Minibinder design against a Mucilaginibacter DUF4468 domain-containing protein

The binder covers a mostly helical face of its target, a DUF4468 domain-containing protein from Mucilaginibacter. Leucine, methionine, proline and phenylalanine side chains form a nonpolar patch there, bordered by threonines, acidic residues and a few loops. The binder has 64 residues and meets this surface with two helices. All structures and binding outcomes described here are computed, and none has been measured.

Target sequence: MKRIIGIIIFAACLSIKASAQTFDVPVNYRFDKQTNYHLYEQDIVKAADWLQKTHWGTETKKTEAITQFVLKWAQGVPYITVELKPAIMDLADANPQLGFIYMAQYCKYAIQHPDNFNTVDANVDALKAVIAKYQAEPTHKRDTQVERLIEIEKANQLDEWIKNDFTL

Starting binder sequence: DEDEDEEEEEMIFYYLLFVLFLLKIIEDDDDDDEDGKEYKRMYLRFLAKALRLARRRRRRRRRR

Predicted complex (target, then binder):
């Protein structure tokens, strides 16, 4: 009994780590008007997590493929609208990968809150993810707009910034 | 060097993905409103960034 319990706990830990570290784009995915986008939602969530955790430059071609998968899903999905306001695009100026981090995390939030979606909360969550990714990447290019956003977050004013249409 | 070329190639990819995404937004928005003008400005800015990197990468490869 003790050895069986130990094996189960160990296998569960291994499963959690393996799931968090691996993701592959679905083979031959298709995003048109006939597509049931709900079937890919868990793949989008996993893609967002993978992009958030994987350092730039370590899996370059896989990162590009996963980014393209997220973009094509987000462009075609009929029940989620990702609005890339100019202020959001400014965050991608020096580090273009951050624009796709925003997009992936916004979609993840929307998938995980289908009945209680709130645009301000979705943007707060996505922008926190952009900040975290910028700070976690040793090869990021310094970006004044991202540094300003970090100060807004430190002041607990992200929601106010978003409510004022991304204006300070 | 080869690391710089690979980094620049990767950044060109992301800037061009944005260019294609913004182009689709601009095509779907026939209005000449303020938001449409901002998307066109961003499209041109990101396209210019991609072209500058491509020209810089091309000059570096010729020196090798």
């Amino acid at each position: 009994m003790k050895r069986i319990i130990g094996i189960i706990i160990f296998a569960a830990c291994l499963s959690i780590k393996a799931s968090a570290q691996t993701f592959d784009v679905p083979v031959n995915y298709r995003f048109d008007k006939q597509t049931n986008y709900h079937l890919y939602e868990q793949d989008i969530v996993k893609a967002a997590d993978w992009l958030q955790k994987t350092h730039w430059g370590t899996e370059t071609k896989k990162t590009e493929a996963i980014t393209q998968f997220v973009l094509k899903w987000a462009q075609g999905v009929p029940y989620i609208t990702v609005e890339l306001k100019p202020a959001i695009m400014d965050l991608a100026d020096a580090n273009p990968q951050l624009g796709f981090i925003y997009m992936a995390q916004y979609c993840k939030y929307a998938i995980q809150h289908p009945d209680n979606f709130n645009t301000v909360d979705a943007n707060v969550d996505a922008l926190k993810a952009v900040i975290a990714k910028y700070q976690a990447e040793p090869t990021h290019k310094r970006d004044t707009q991202v540094e300003r956003l970090i100060e807004i977050e430190k002041a607990n004013q992200l929601d106010e910034w978003i409510k004022n249409d991304f204006t300070l | 060097d080869e690391d710089e070329d690979e980094e620049e190639e990767e950044m060109i990819f992301y800037y061009l993905l944005f260019v294609l995404f913004l182009l689709k937004i601009i095509e779907d928005d026939d209005d000449d409103d303020e938001d449409g003008k901002e998307y066109k400005r961003m499209y041109l800015r990101f396209l210019a960034k991609a072209l500058r990197l491509a020209r810089r990468r091309r000059r570096r490869r010729r020196r090798r």

At the start, binder helix 1 lays Y14, L17, F18 and F21 across a target patch that includes L71, M89, P96 and F100. Helix 2 runs past target residues L84 to D93, where binder R45 forms salt bridges with D90 and D93, and binder K49 pairs with D93. Each candidate is made from, and compared with, the parent, meaning the best design up to that point. Edits are always to the binder.

Candidate 1. In the computational screen, L17→F is predicted to weaken binding sharply. The helix 1 leucine rests against target L71 and F100, and the phenylalanine keeps those neighbors while also reaching Q68. The added contact brings no benefit, which suggests that a rigid aromatic ring suits this space poorly compared with a smaller aliphatic side chain. The starting design remains the parent.

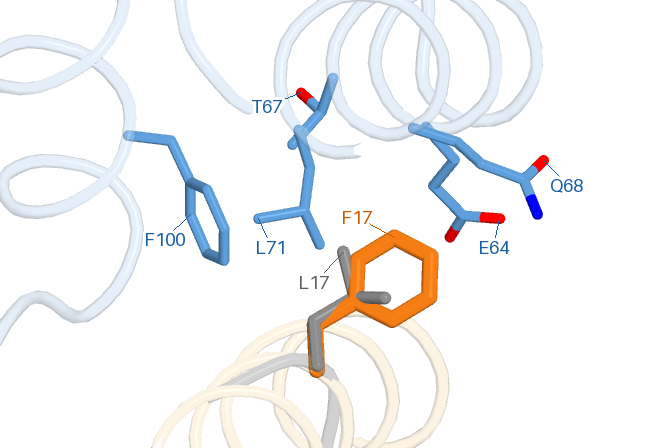
L17→F beside target Q68, L71 and F100, with the old side chain in gray, the new one in orange and target residues in blue. The close-ups each come from a single predicted structure, whose polar contacts are dashed; the text goes by what most predictions agree on, which may be fewer bonds.

Candidate 2. Y15→R + E38→M + K49→Y is annotated as strongly affinity-lowering in the prediction. In the parent, Y15 on helix 1 hydrogen-bonds to the backbone of target D93 and touches P96. On helix 2, E38 lies against target P86 and K49 forms a salt bridge with D93. The variant cannot be placed reliably on the target, so its contacts are unknown. Disturbing the support on both sides of D93 may be the cause, but no single edit can be blamed, and none is kept.

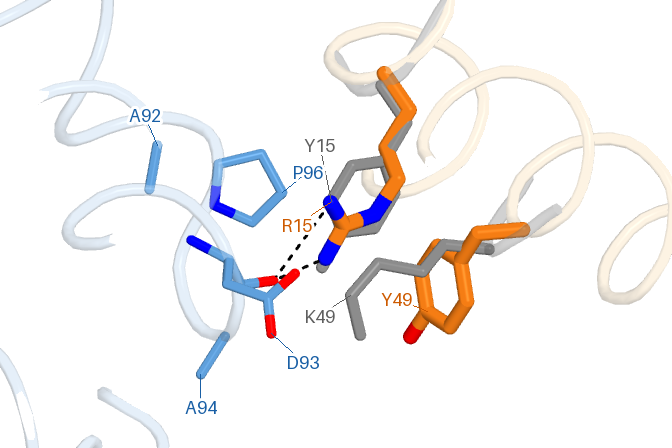
Y15→R and K49→Y near target A92, D93, A94 and P96.

Candidate 3. The takeaway for F18→L is that predicted binding improves. The phenylalanine, in the middle of the helix 1 face, touches target M89, A92, P96, G99 and F100, while leucine concentrates on P96 and F100. A salt bridge between binder E9 and target K61 also disappears. Since the shorter contact list does better, the ring may have been crowding the patch, and leucine may let the helix settle more comfortably while keeping the site nonpolar. This candidate becomes the parent.

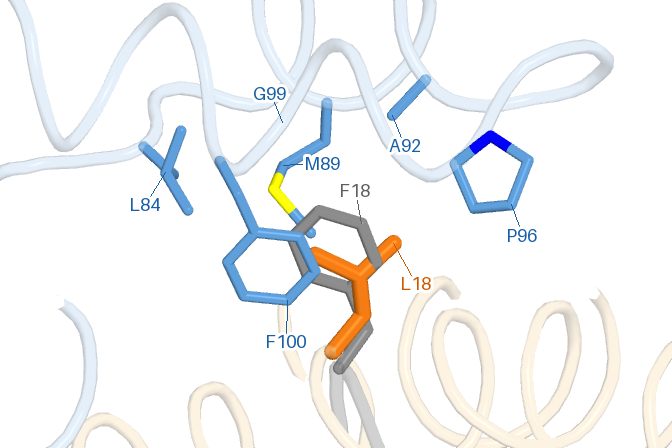
F18→L among target L84, M89, A92, P96, G99 and F100.

Candidate 4. When introduced into this binder, L18→I has essentially no effect on modelled binding. Isoleucine meets the same target residues, P96 and F100, and binder Y14 picks up a contact with target E64. The site appears to accept either branching pattern in an aliphatic side chain of this size. The parent keeps L18.

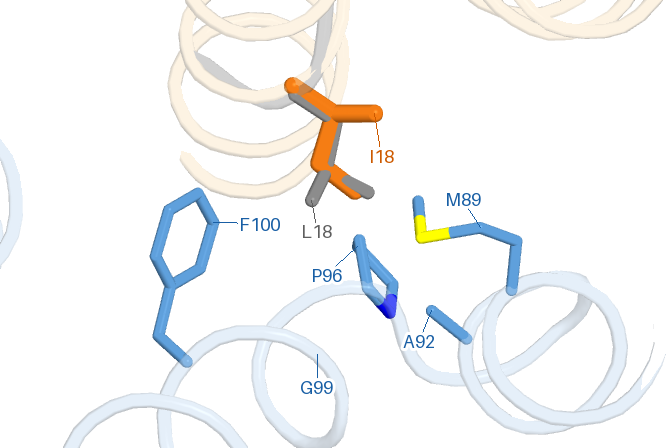
L18→I with target M89, A92, P96, G99 and F100.

Candidate 5. After M42→E, the predicted affinity for the target is lower. The helix 2 methionine covers target P86 and M89. Glutamate still touches M89, but gives up P86 and brings a negative charge close to target D90. Elsewhere, binder M11 loses target P96 and binder F46 loses target A92. Charge repulsion and poorer nonpolar coverage are the likely costs, and M42 stays.

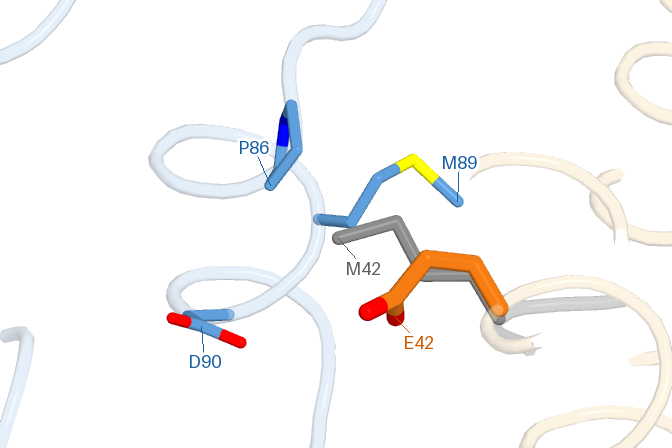
M42→E next to target P86, M89 and D90.

Candidate 6. Applied to this binder, F13→V + L18→E + M42→L is predicted to be highly detrimental to binding. In the parent, F13 lies along target E64 and Q68, L18 against P96 and F100, and M42 against P86 and M89. No dependable bound arrangement emerges for the variant. Placing a carboxylate on the nonpolar patch at position 18 is the most obvious chemical suspect, although the edits are not tested separately. The parent is unchanged.

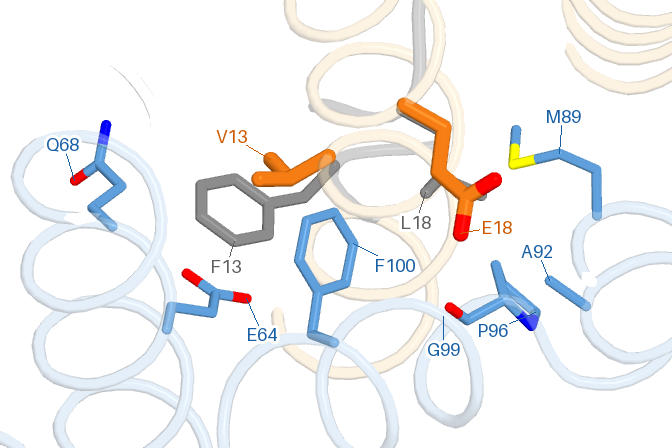
L18→E and F13→V, with the variant overlaid on the earlier design's pose, near target E64, Q68, M89, P96 and F100.

Candidate 7. Y15→R, this time alone, is predicted to weaken binding. Arginine preserves the hydrogen bond to the backbone of target D93 and the contact with P96, but lacks the tyrosine's packing against D93. Binder K49 loses its packing there too. New contacts from binder Y14 to target E64 and from binder L18 to target M89 do not compensate. The flat ring seems to supply a fit that a flexible cation cannot, even beside an acidic residue, and Y15 is retained.

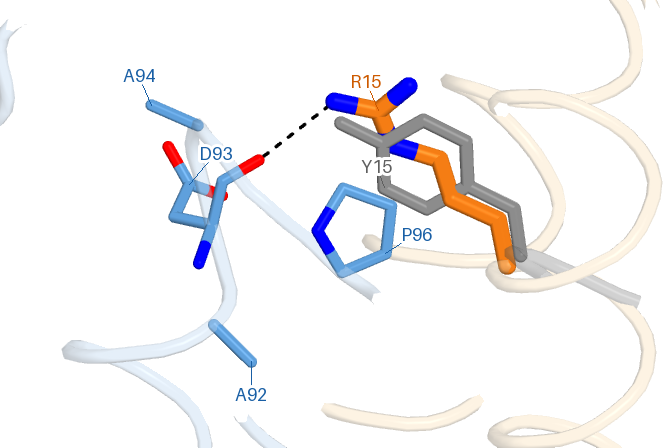
Y15→R beside target A92, D93, A94 and P96.

Candidate 8. Y14→H is annotated as affinity-enhancing by the calculation. On helix 1, histidine keeps the tyrosine's contacts with target T67, P96, Q97 and F100, and adds a hydrogen bond to T67. The start of the helix also adjusts: binder E6 hydrogen-bonds to target T60, E9 touches T60, and E7 exchanges its salt bridge with target K141 for contact with T139. A compact ring with polar nitrogens plausibly suits this boundary between threonine and nonpolar surface. The new parent carries H14 and L18.

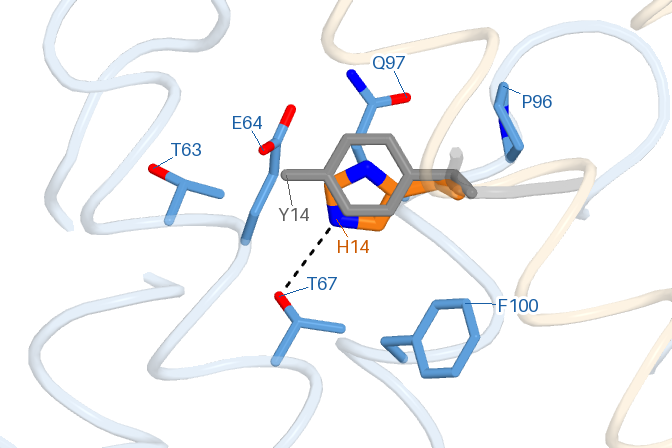
Y14→H among target T63, E64, T67, P96, Q97 and F100.

Candidate 9. For M11→E + D35→E + E38→A, the takeaway is that computed binding holds steady. On helix 1, E11 still touches target P96 and turns the methionine's contact with K141 into a salt bridge. On helix 2, positions 35 and 38 both stay against target P86, and the acid at 35 remains close to the like charge of target E83. Binder L18 loses target M89, and binder Y39 loses target K85. Either these peripheral changes matter little or their effects cancel. They are not carried forward.

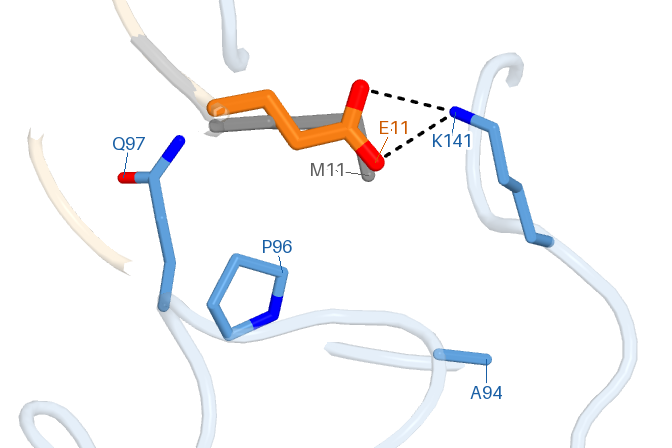
M11→E near target A94, P96, Q97 and K141.

Candidate 10. When introduced together, L16→E + F21→I + L51→E improve predicted binding. Positions 16 on helix 1 and 51 on helix 2 make no lasting contact with the target before or after. At position 21, phenylalanine spans target L71, Q75, L84 and M103, whereas isoleucine sits against L71 and F100. Binder E9, L17 and F46 lose contacts with target T60, T67 and M89, respectively. The smaller side chain may fit the patch better, and the glutamates may help by replacing nonpolar surface away from the interface, but their shares cannot be separated. All three edits enter the parent.

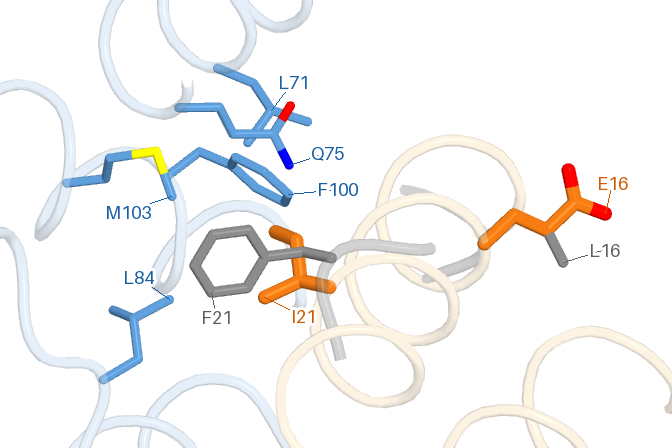
F21→I and L16→E, shown with target L71, Q75, L84, F100 and M103.

Candidate 11. After E7→L, the expected affinity is about the same. Near the start of helix 1, glutamate touches target T139. Leucine keeps that contact and extends to the loop residues W56 and G57, while binder E9 regains target T60. Extra nonpolar contact at this edge appears to add little, so E7 stays.

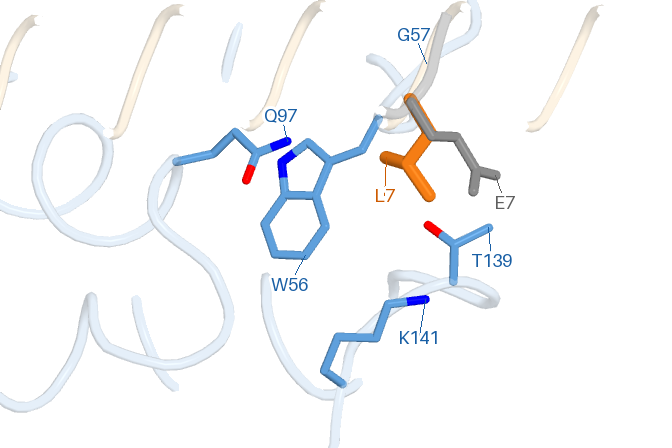
E7→L near target W56, G57, Q97, T139 and K141.

Candidate 12. Applied to the parent, K24→E is predicted to be neutral for binding. The lysine, late in helix 1, has no persistent target partner, while glutamate forms a hydrogen bond with target Q75. A bond at the rim probably gains little over the bonds both groups could make with water. The edit is not adopted.

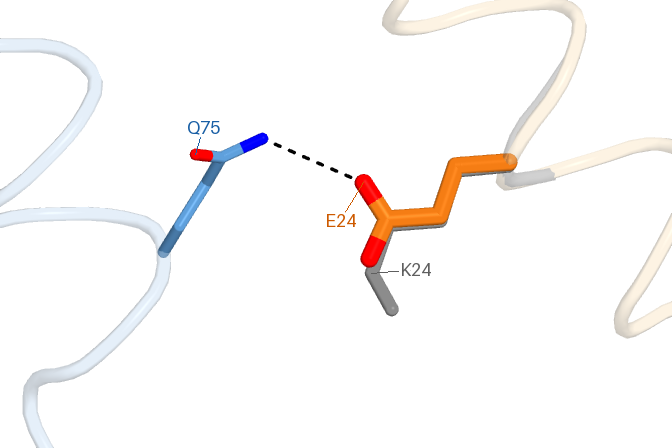
K24→E beside target Q75.

Candidate 13. In the screen, E6→A is predicted to leave binding essentially unchanged. The glutamate, early in helix 1, hydrogen-bonds to target T60. With alanine, a backbone hydrogen bond to T60 takes its place, and binder E9 also touches that threonine. The acidic side chain therefore seems dispensable, but removing it offers no advantage and the parent keeps E6.

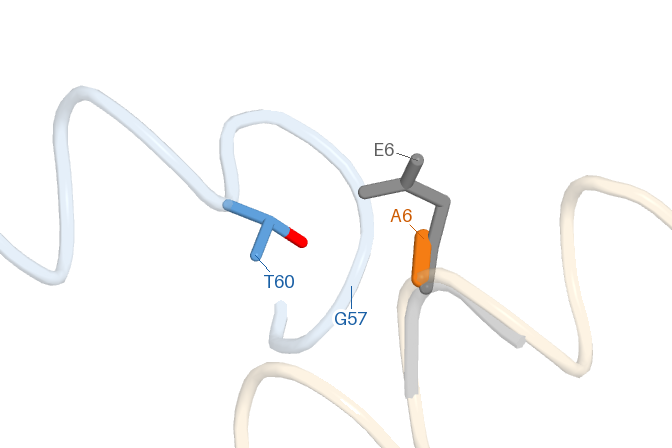
E6→A next to target G57 and T60.

Candidate 14. Y15→K is annotated as strongly affinity-lowering in the model. The tyrosine's hydrogen bond to the target D93 backbone and its packing against D93 and P96 have no known counterpart, because the variant's placement is too uncertain to read. Together with candidate 7, this suggests that a positive charge cannot stand in for the ring. Lysine also lacks arginine's flat, hydrogen-bonding end group, which might explain the larger loss. Y15 stays.

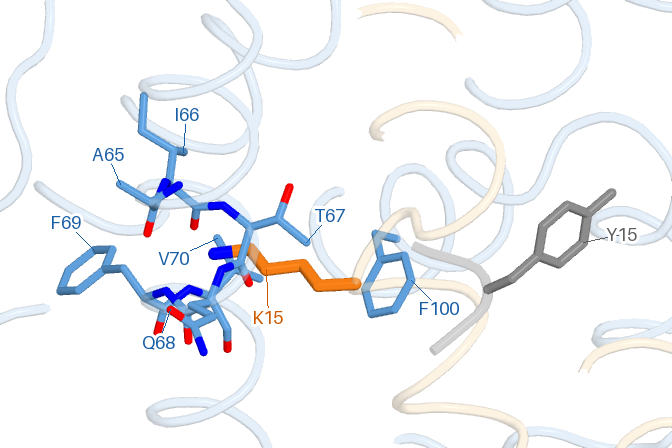
Y15→K, with the variant overlaid on the earlier design's pose and target residues A65 to V70 and F100 drawn.

Candidate 15. The takeaway for D32→G + E34→N + K49→H is that predicted binding deteriorates greatly. Binder D32 in the connecting loop and E34 on helix 2 have no regular target contacts, while K49 rests against target D93 and forms a salt bridge with it. The calculation finds no trustworthy complex for the variant. A shorter, mostly uncharged histidine could forfeit that pairing, but the other edits could also disturb the turn between the helices. None is kept.

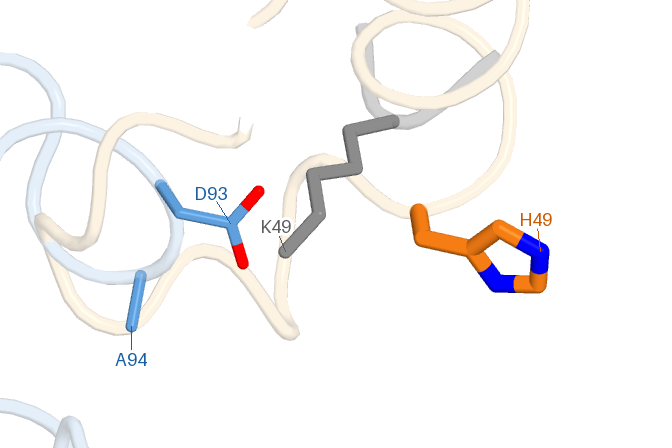
K49→H, with the variant overlaid on the earlier design's pose, near target D93 and A94.

Candidate 16. When introduced into the parent, F13→R + F46→Y + K49→N has no appreciable effect on modelled binding. On helix 1, R13 keeps target E64 but loses T67. On helix 2, Y46 keeps the contact with target D93 and adds hydrogen bonds to the backbones of M89 and D93, while N49 replaces the salt bridge with a hydrogen bond to the D93 backbone. Binder E7 gains a hydrogen bond to target T139 and a salt bridge with K141, E9 is no longer close to the like charge of target E64, and L17 shifts from target L71 to Q68. The K49 salt bridge is thus replaceable in this setting, perhaps because the new bonds offset it. The parent remains as it is.

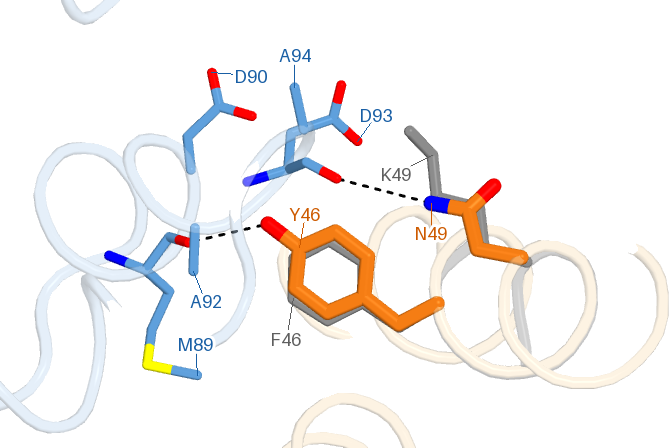
F46→Y and K49→N beside target M89, D90, A92, D93 and A94.

Candidate 17. After E9→H + Y39→L + F46→L, the predicted affinity is far lower. In the parent, E9 on helix 1 sits against the similarly charged target E64. On helix 2, Y39 hydrogen-bonds to the backbone of target L84 and lies along L84, K85 and P86, and F46 touches D93. The variant has no well-defined position on the target. Leucine cannot make the tyrosine's side-chain hydrogen bond, which is one plausible cause, though the combination leaves the question open. These edits are dropped.

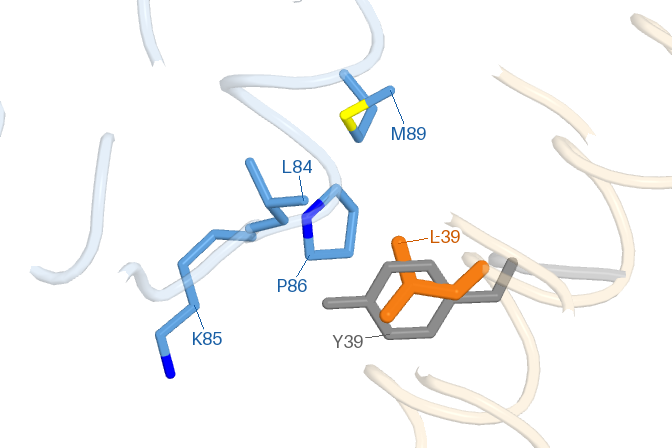
Y39→L next to target L84, K85, P86 and M89.

Candidate 18. Applied to this binder, L17→H is predicted to be very detrimental to binding. It removes the helix 1 leucine that meets target L71 and F100, and the resulting complex is too uncertain to show new contacts. Phenylalanine also fares badly here, so polarity alone is an incomplete explanation. The site more likely prefers leucine's aliphatic shape to a flat ring. L17 is retained.

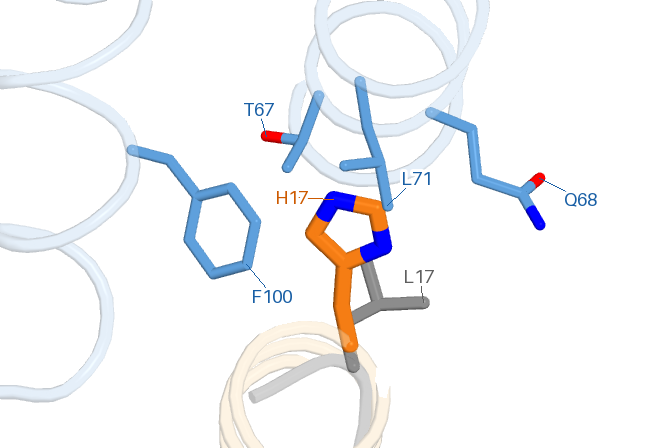
L17→H, with the variant overlaid on the earlier design's pose, near target T67, Q68, L71 and F100.

The best design overall is candidate 10, which carries Y14→H + L16→E + F18→L + F21→I + L51→E. It is predicted to bind far better than the starting design, and its interface is modelled with confidence.

Final binder sequence: DEDEDEEEEEMIFHYELLVLILLKIIEDDDDDDEDGKEYKRMYLRFLAKAERLARRRRRRRRRR

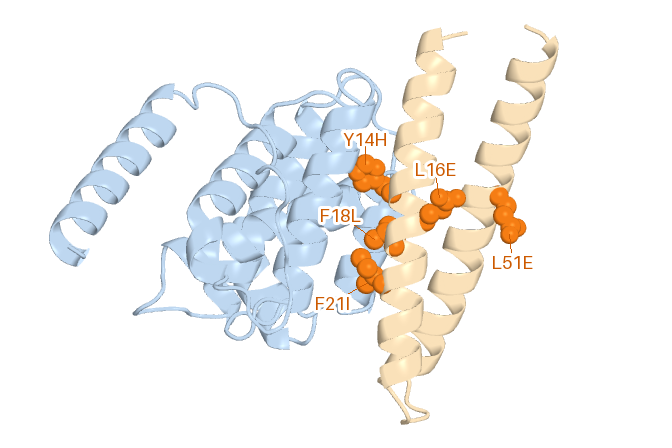
The whole final complex, with the target in pale blue, the binder in pale orange and side chains that differ from the start as orange spheres.

Against this target, the predictions favor medium-sized aliphatic side chains over the patch formed by target L71, M89, P96 and F100. That means leucine at binder position 17 and leucine or isoleucine at 18, with isoleucine at 21 supported only as part of a combined change. Where the patch turns polar, they favor histidine at 14 to bond with target T67, and tyrosine at 15 to cover target D93 and P96.

On helix 2, the predictions favor methionine over glutamate at 42, against target P86 and M89. The best design also keeps Y39 bonded to the target L84 backbone, R45 paired with target D90 and D93, and K49 paired with D93, although none of these is tested alone and the K49 pairing can be replaced in at least one combination. Binder positions 6, 7 and 24 tolerate the edits tried without a predicted gain. The changes to avoid are rings at 17, lysine or arginine at 15, an acid at 42 beside target D90, and probably any charge on the nonpolar patch at 18.